Our target is a U-box domain-containing protein from Emiliania huxleyi, possibly just one domain of it: MPARSRAQLEVPRDERRAAEAQGPSSAAEAPAPREEEPPADFICPITTELMSDPVMAADGHSYERSAIERWLATKSTSPMTGEALVHSFLAPNHTLRRMIREWEEANAR

Our starting binder is a nanobody, numbered sequentially along its chain: QVQLVESGGGLVQAEGSLRLSCLVSGDDFSNGNVGWYRQAPGKQREFVARILGDFLITYADSVRGRFTISKDNSKKTLYLQMGSLQPEDTAVYYCRLFRYTFYWGQGTQVTVSS

Predicted complex (target, then binder):
């Protein structure tokens, strides 16, 4: 809700300066934070950090490999739903990895 | 629609204690990755603590051993028990939920005086 469209909840977003540049004037759709904040699809649900080696679990969600491996060492459930996973195989998500690396390079100094 | 409301901030003397609360309305609080961040004047916002699945807890090194994160799923409330407070802990403390996207509270001010 941080776009100020509804309340004063336009406080800082995740990390950096994502929320500072508010000012879209038009219409109903306040623009998303437009700065350095990574897209949520690039964020590991376990670490809440940008993924570097995304892998897809049996629940169809992608996670940082090291984080989901650690989770699966002691759990057999989805970190997203809490429901049992039908298997523990992790498939590399090459497309997501490329998109994340491209986003990082665009944000590098 | 998810909303986060922090409370419990205030002025406290060094070495004191304070307990922050964050009431989460809306979607599934129990399965979310919930945590606390803080921003001191003139500094970037920094991670403090987070909890996933009622058991996977992570602390920033600067608060480990002094702060304790916990939650009560029945009350949809996240807590931060802060002990041994120092002036360097002075900041606005924010509650955050990650569940498909990020949701932030408005923040609550904590001021630690010497």
């Amino acid at each position: 809700m941080p776009a100020r469209s509804r309340a004063q909840l336009e406080v800082p977003r995740d990390e950096r300066r994502a929320a500072e540049a508010q000012g879209p004037s038009s219409a109903a759709e306040a623009p998303a934070p437009r700065e350095e904040e990574p897209p949520a699809d690039f964020i590991c649900p376990i670490t809440t950090e940008l993924m570097s080696d995304p892998v897809m679990a049996a629940d169809g969600h992608s996670y940082e490999r090291s984080a989901i491996e650690r989770w699966l060492a002691t759990k057999s459930t989805s970190p997203m739903t809490g429901e049992a996973l039908v298997h523990s195989f992790l498939a590399p998500n090459h497309t997501l990895r490329r998109m994340i690396r491209e986003w990082e390079e665009a944000n590098a100094r | 629609q998810v909303q986060l409301v922090e409370s419990g901030g205030g002025l406290v003397q060094a070495e004191g204690s304070l307990r922050l609360s964050c009431l989460v309305s809306g979607d599934d609080f129990s399965n979310g990755n919930v945590g606390w961040y803080r921003q001191a004047p003139g500094k970037q916002r920094e991670f403090v603590a987070r909890i996933l699945g009622d058991f996977l807890i992570t602390y920033a090194d600067s608060v480990r051993g002094r702060f304790t994160i916990s939650k009560d799923n029945s009350k949809k409330t996240l807590y931060l028990q802060m002990g041994s407070l120092q002036p360097e802990d002075t900041a606005v403390y924010y509650c955050r939920l990650f569940r498909y996207t990020f949701y932030w509270g408005q923040g609550t001010q904590v001021t630690v005086s010497s």

The site on the target takes in a loop from Ile43 to Glu49, a helix bearing Arg70 and Trp71, and a loop around Met80. The binder approaches with CDR1, CDR2 and CDR3. Every structure and binding outcome here is computed, not measured. We compare each candidate with the template, the best design so far.

We begin with valine in place of Leu52, leucine in place of Phe55 and phenylalanine in place of Tyr100. In CDR2, Leu52 touches target Ile46 and Trp71, and Phe55 touches Trp71 and Lys75; in CDR3, Tyr100 meets target Met80. Computationally, this binder compares very unfavorably with the template. No reliable pose emerges. Shrinking both neighbors of target Trp71 may be costly, but we cannot separate the substitutions.

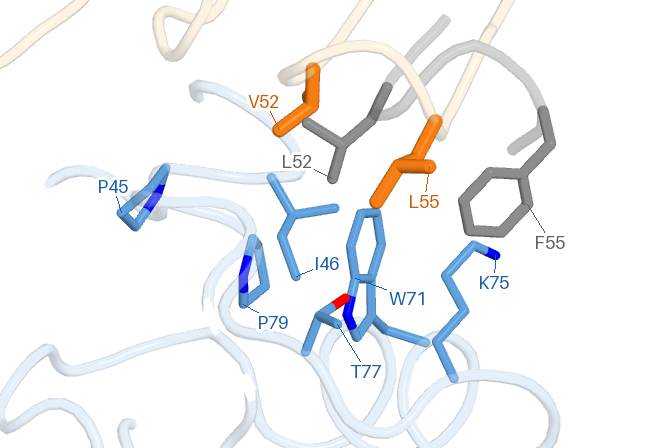
Valine in place of Leu52 and leucine in place of Phe55 near target Ile46, Trp71 and Lys75, with old side chains gray, new ones orange and target residues blue. The close-ups each come from a single predicted structure, whose polar contacts are dashed; only those that persist from model to model count as bonds in the text.

Now take glycine in place of Phe98, a CDR3 residue resting on target Ile43 and Pro45. The predicted call is that it greatly reduces binding. The model cannot place the binder with confidence, probably because glycine leaves that hydrophobic patch uncovered.

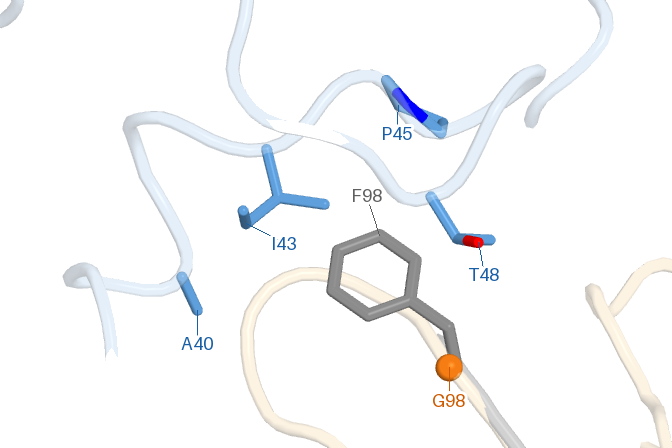
Glycine in place of Phe98, with target Ile43 and Pro45.

Next comes phenylalanine in place of Leu52, which lies against target Ile46 and Trp71. Binding-wise, the variant is predicted to be improved. The ring keeps those partners and reaches target Pro79, and the pose shifts so that binder Phe102 meets target Thr48. The larger side chain seems to fill this hydrophobic space better. This becomes the template.

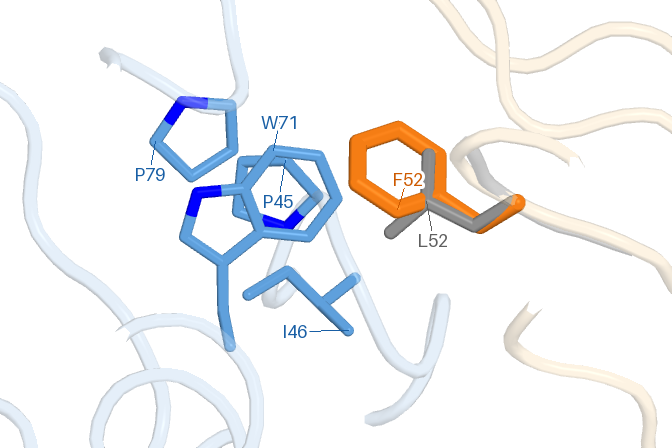
Phenylalanine in place of Leu52, with target Ile46, Trp71 and Pro79.

This candidate has phenylalanine in place of Leu56, leucine in place of Phe98 and isoleucine in place of Phe102. Leu56, in CDR2, touches target Arg70 and Trp71. Both CDR3 rings touch target Ile43 and Thr48, and Phe98 also covers Pro45. Computationally, it binds far less favorably than the template, with no dependable pose. Losing the neighboring rings is a plausible cause, though nothing is isolated.

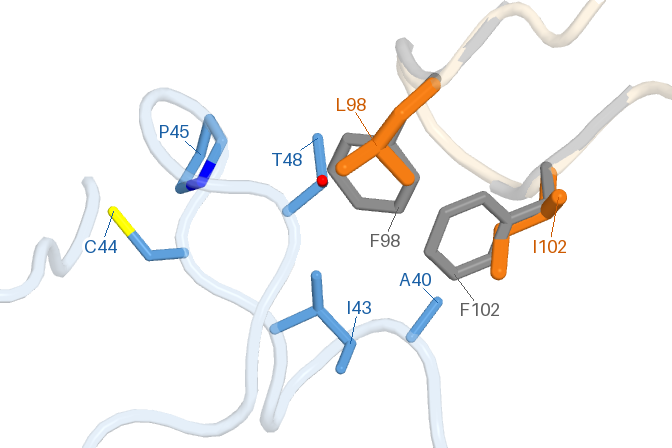
Leucine in place of Phe98 and isoleucine in place of Phe102, with target Ile43, Pro45 and Thr48.

Consider glutamine in place of Phe98, the ring over target Ile43, Pro45 and Thr48. The prediction is a sharp reduction in binding. Again the pose is unresolved. A flexible, polar amide is presumably a poor stand-in for a broad nonpolar face.

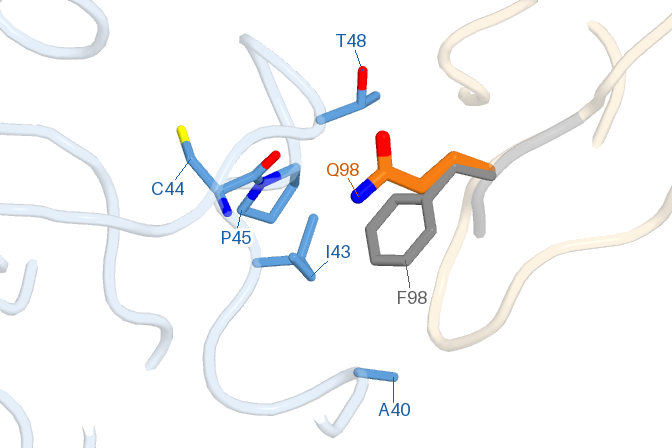
Glutamine in place of Phe98, with target Ile43, Pro45 and Thr48.

Here we have tyrosine in place of Phe55, phenylalanine in place of Leu56 and phenylalanine in place of Tyr100. The old residues touch, respectively, target Trp71 and Lys75, Arg70 and Trp71, and Met80. Predicted binding is impaired. Tyr55 loses target Trp71, Phe56 adds Ile46, and Phe100 stays on Met80. Binder Phe98 gains target Ala40, while Phe102 leaves Thr48. The lost tryptophan contact may matter, but the effects are entangled.

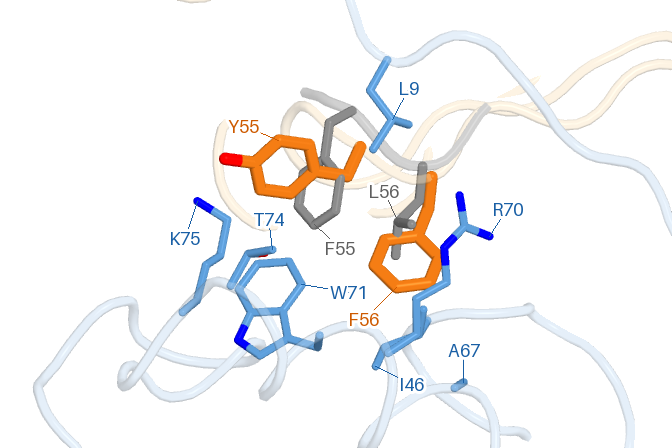
Tyrosine in place of Phe55 and phenylalanine in place of Leu56, with target Ile46, Arg70, Trp71 and Lys75.

What about tyrosine in place of Phe55 alone, beside target Trp71 and Lys75? Computationally, this binder compares unfavorably with the template. The pose moves, yet both contacts survive, so they do not explain the result. The hydroxyl could account for some of the previous candidate's loss.

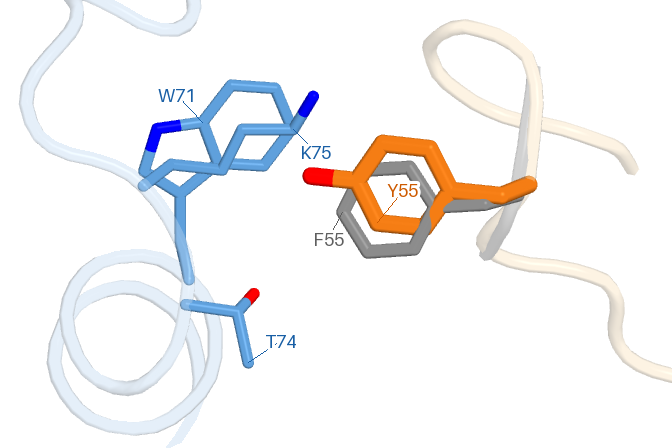
Tyrosine in place of Phe55, with target Trp71 and Lys75.

We turn to glutamate in place of Asp54, a CDR2 residue with no stable target contact. The predicted call is reduced binding. Glutamate finds no partner either, and binder Phe55 slips off target Trp71. The longer side chain may act indirectly, by altering how the loop sits.

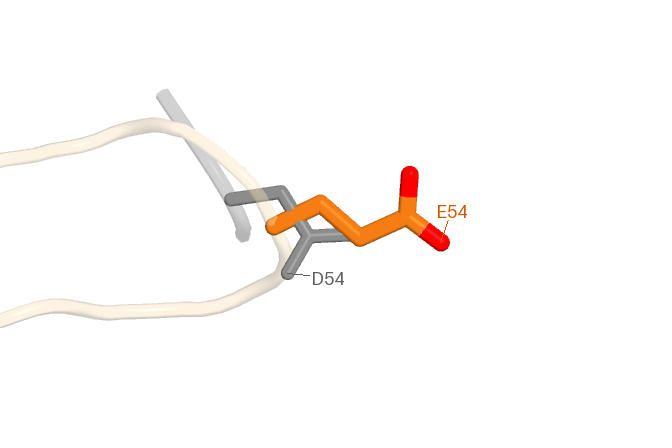
Glutamate in place of Asp54, with no target residue close enough to draw.

Now we combine methionine in place of Phe52, tryptophan in place of Gly53 and histidine in place of Arg96. Phe52 touches target Ile46, Trp71 and Pro79, Gly53 grazes Trp71, and Arg96, in CDR3, hydrogen-bonds to Thr48. Binding-wise, the variant is predicted to be severely impaired. No convincing pose appears. A lost ring, crowding at position 53 or a lost hydrogen bond could each contribute.

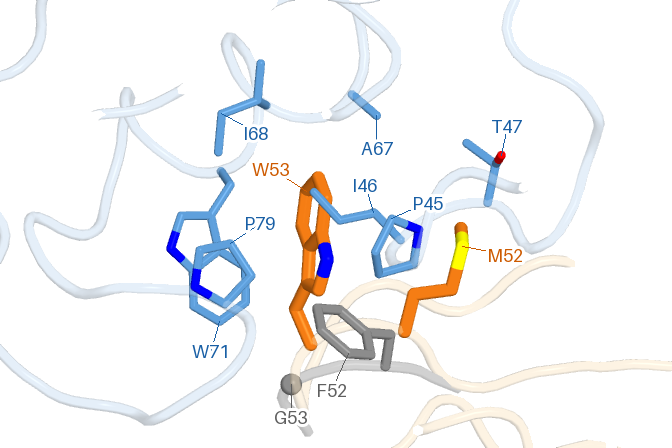
Methionine in place of Phe52 and tryptophan in place of Gly53, with target Ile46, Trp71 and Pro79.

Take asparagine in place of Phe102, which leans on target Ile43 and Thr48. Computationally, this binder fares far worse than the template. Its placement is uncertain, and a small polar side chain probably cannot cover target Ile43 as the ring does.

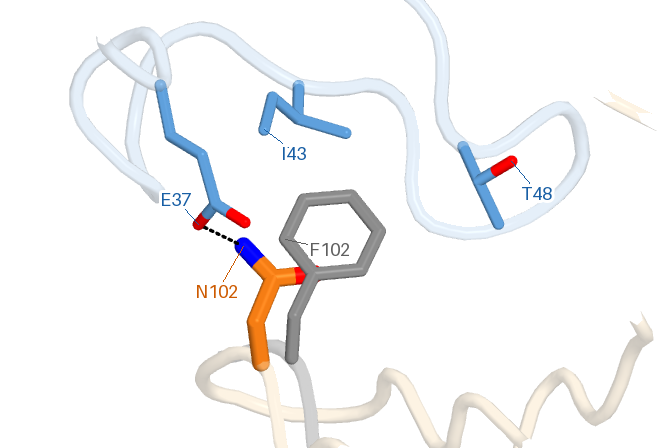
Asparagine in place of Phe102, with target Glu37, Ile43 and Thr48.

Next is phenylalanine in place of Leu56 by itself, where leucine touches target Arg70 and Trp71. The prediction is enhanced binding. The ring keeps both and adds target Ile46 and Ala67, apparently bridging loop and helix. In the shifted pose, binder Asp54 forms a salt bridge with target Lys75, and Phe55 gains packing and a backbone hydrogen bond with Arg70, although Phe102 leaves Thr48. We carry this forward, noting that earlier combinations masked its benefit.

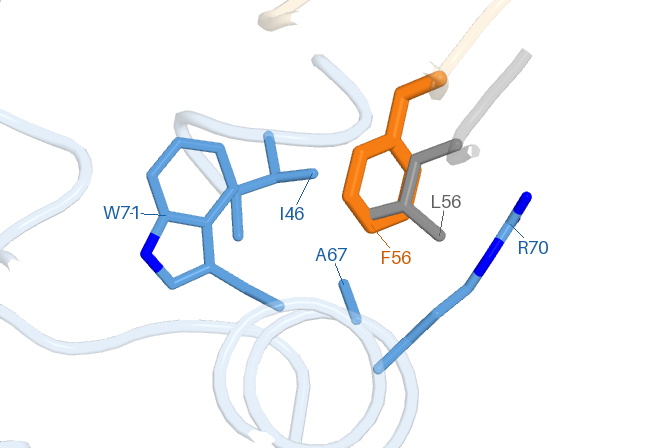
Phenylalanine in place of Leu56, with target Ile46, Ala67, Arg70 and Trp71.

In CDR3, we try tyrosine in place of Phe98, phenylalanine in place of Arg99 and arginine in place of Thr101. Phe98 covers target Ala40, Ile43, Pro45 and Thr48, Arg99 hydrogen-bonds to the Met80 backbone, and Thr101 brushes Ala40. Predicted binding is impaired. Tyr98 hydrogen-bonds to the target's Ala40 backbone and Tyr100 to His61, but Phe99 merely rests on Met80, and Arg101 has no steady partner. Perhaps the new hydrogen bonds fail to repay the one lost, though no substitution is isolated.

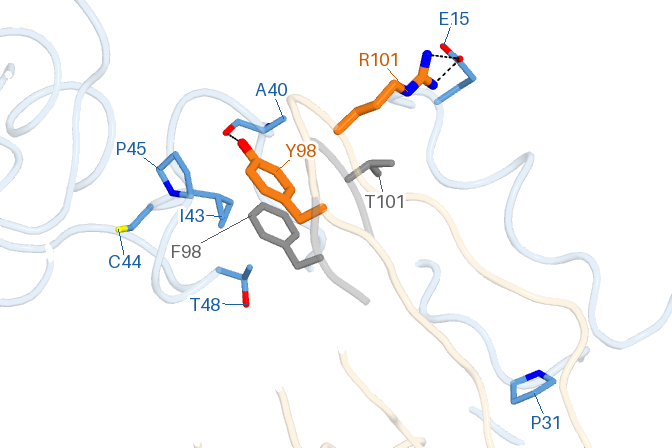
Tyrosine in place of Phe98 and arginine in place of Thr101, with target Ala40, Ile43, Pro45 and Thr48.

Over in CDR1, we put histidine in place of Asn31, which touches target Met80 and Thr81 and hydrogen-bonds to the latter's backbone. Computationally, this binder compares favorably with the template. Histidine gives up the hydrogen bond but extends its packing to target Gly82, suggesting that a flat ring suits this loop. It becomes the template.

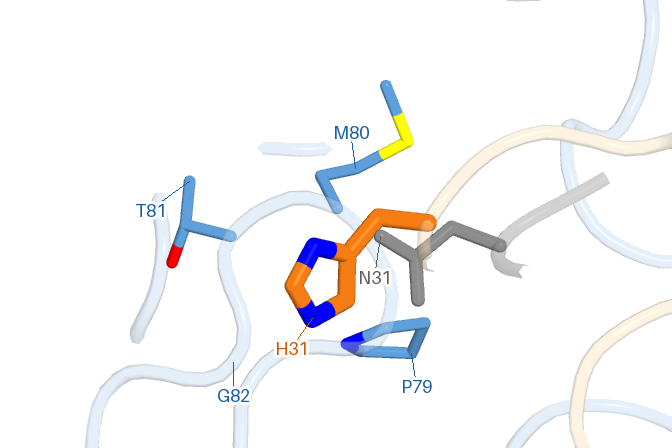
Histidine in place of Asn31, with target Met80, Thr81 and Gly82.

Now come threonine in place of Asn33, lysine in place of Thr58 and tryptophan in place of Phe102. Asn33, in CDR1, hydrogen-bonds to the backbone of target Pro45 and Ile46 and touches Thr48. Thr58, in CDR2, has no lasting contact, and Phe102 now only skims target Ile43. The predicted call is enhanced binding. Thr33 preserves asparagine's contacts, Lys58 forms a salt bridge with target Glu49, and Trp102 covers Ile43 and Thr48. Binder Arg96 trades its Thr48 hydrogen bond for a salt bridge with target Glu37. Charge pairing and broader packing may both help, and all three substitutions enter the template together.

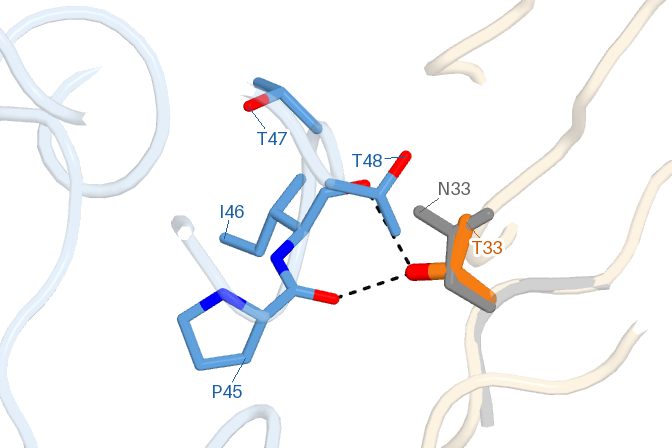
Threonine in place of Asn33, with target Pro45, Ile46 and Thr48.

Consider glycine in place of Arg99, whose partner is the backbone of target Met80. Binding-wise, the variant is predicted to be greatly impaired. The hydrogen bond disappears, binder His31 loses target Gly82, and Trp102 loses Ile43. Arginine may therefore steady the wider interface, and glycine may also loosen CDR3.

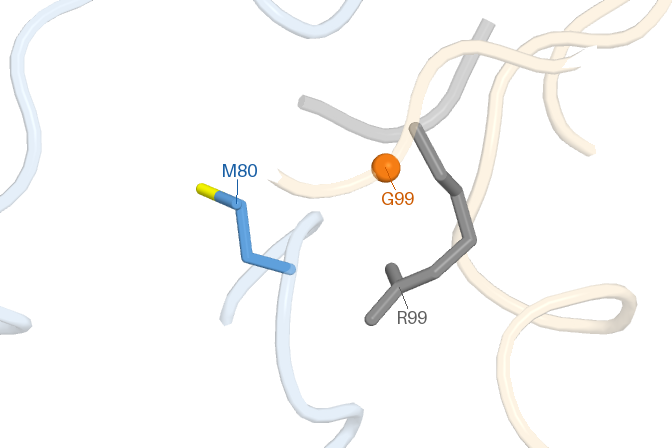
Glycine in place of Arg99, with target Met80.

Next door we try asparagine in place of Tyr100, which lies against target His61 and Met80. Computationally, this binder performs comparably to the template, which stays. Asparagine makes only glancing contact with target Ala40 and Met80, so the ring's packing seems to contribute little.

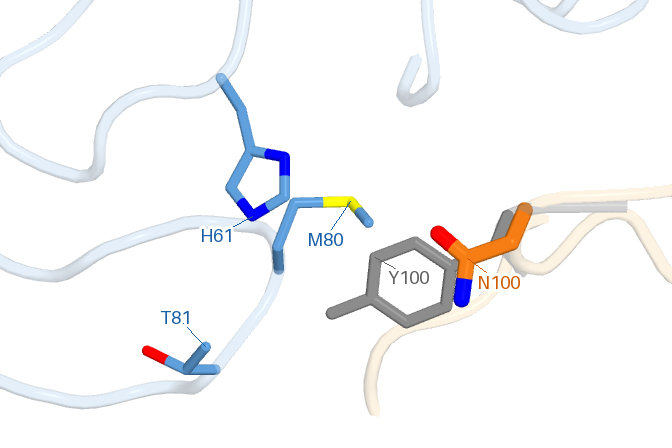
Asparagine in place of Tyr100, with target His61 and Met80.

This candidate carries leucine in place of His31, valine in place of Thr33 and asparagine in place of Phe52. His31 spans target Met80 to Gly82, Thr33 hydrogen-bonds to the Pro45 and Ile46 backbone, and Phe52 touches Ile46, Trp71 and Pro79. The prediction is a large drop in binding. Leu31 retains only target Thr81, Val33 cannot make the hydroxyl's bonds, and Asn52 exchanges its packing for a hydrogen bond to the Ile46 backbone. Binder Asp54 also loses target Lys75, and Tyr100 loses His61. Any of these losses could contribute.

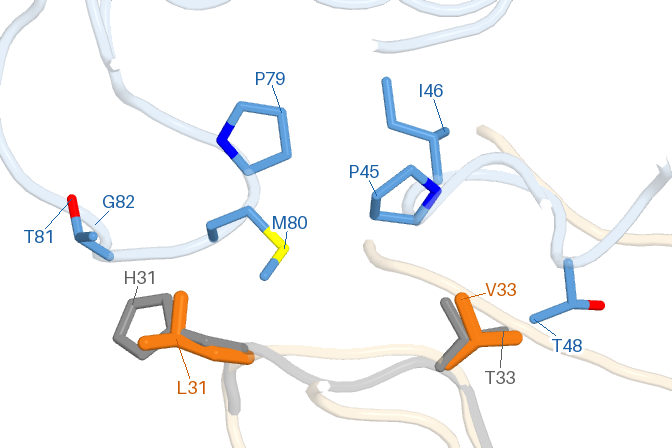
Leucine in place of His31 and valine in place of Thr33, with target Pro45, Ile46, Met80 and Thr81.

Now take leucine in place of Phe55, which touches target Arg70 and Trp71 and makes a backbone hydrogen bond with Arg70. Predicted binding is essentially unchanged, so we keep the template. Leucine preserves that bond and touches target Trp71 and Lys75. A nonpolar side chain apparently suffices here without being aromatic.

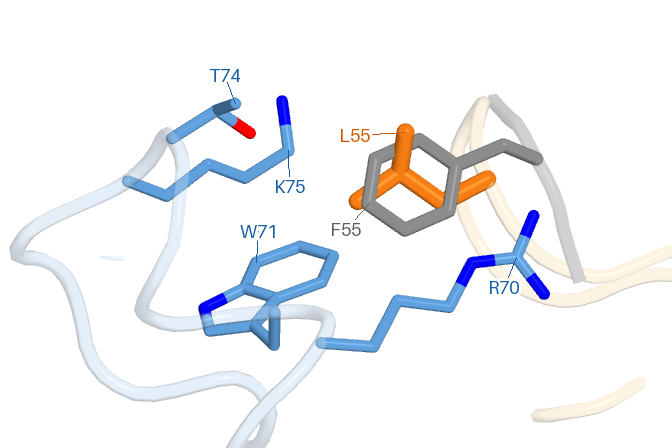
Leucine in place of Phe55, with target Arg70, Trp71 and Lys75.

Then there is tyrosine in place of Phe56, the ring among target Ile46, Ala67, Arg70 and Trp71. Computationally, this binder compares unfavorably with the template. Tyrosine touches target Ile46 and Thr47 but loses the helix, perhaps because its hydroxyl fits poorly there.

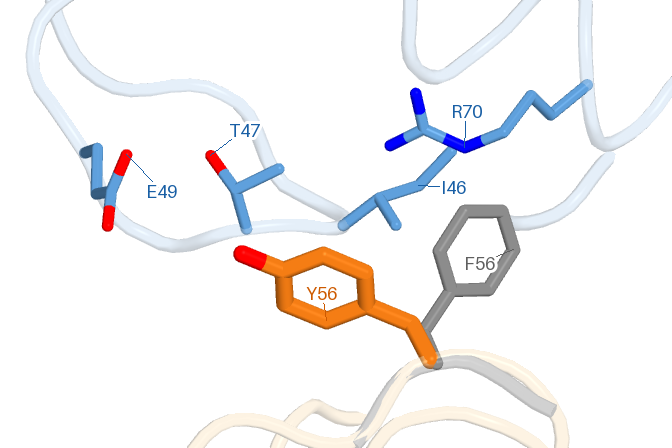
Tyrosine in place of Phe56, with target Ile46, Thr47 and Arg70.

The best design overall carries His31, Thr33, Phe52, Phe56, Lys58 and Trp102. It has a confidently modelled interface and is predicted to bind far better than the starting nanobody: QVQLVESGGGLVQAEGSLRLSCLVSGDDFSHGTVGWYRQAPGKQREFVARIFGDFFIKYADSVRGRFTISKDNSKKTLYLQMGSLQPEDTAVYYCRLFRYTWYWGQGTQVTVSS

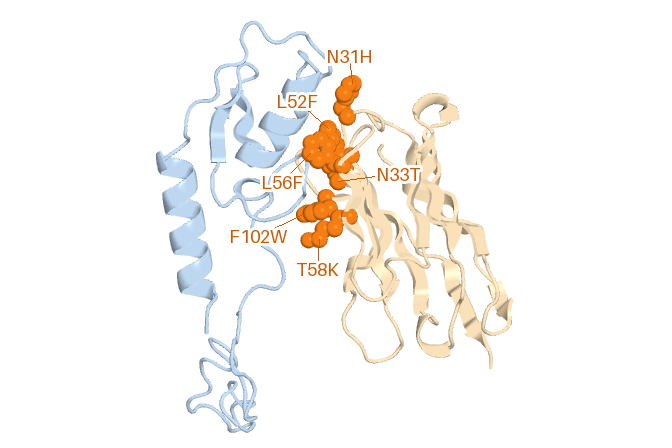
The final complex, with the target pale blue, the binder pale orange and side chains that differ from the start as orange spheres.

So what does this target want? The predictions favor aromatic cover on two hydrophobic patches: binder Phe52 and Phe56 around target Ile46 and Trp71, and Phe98 with a large ring at 102 around target Ile43. They also favor His31 along the target's Met80 loop and Arg99 bonding to its backbone.

Around that core, the favored design has a hydrogen-bond donor at 33 facing the target's Pro45 and Ile46 backbone, and complementary charges: binder Arg50 and Lys58 with target Glu49, Arg96 with Glu37, and Asp54 with Lys75. Their separate contributions remain unresolved.

Position 55 tolerates leucine, and position 100 tolerates asparagine. The predictions argue against glycine or glutamine at 98, glycine at 99, asparagine at 102, glutamate at 54, and tyrosine at 55 or 56, where even one added hydroxyl weakens computed binding.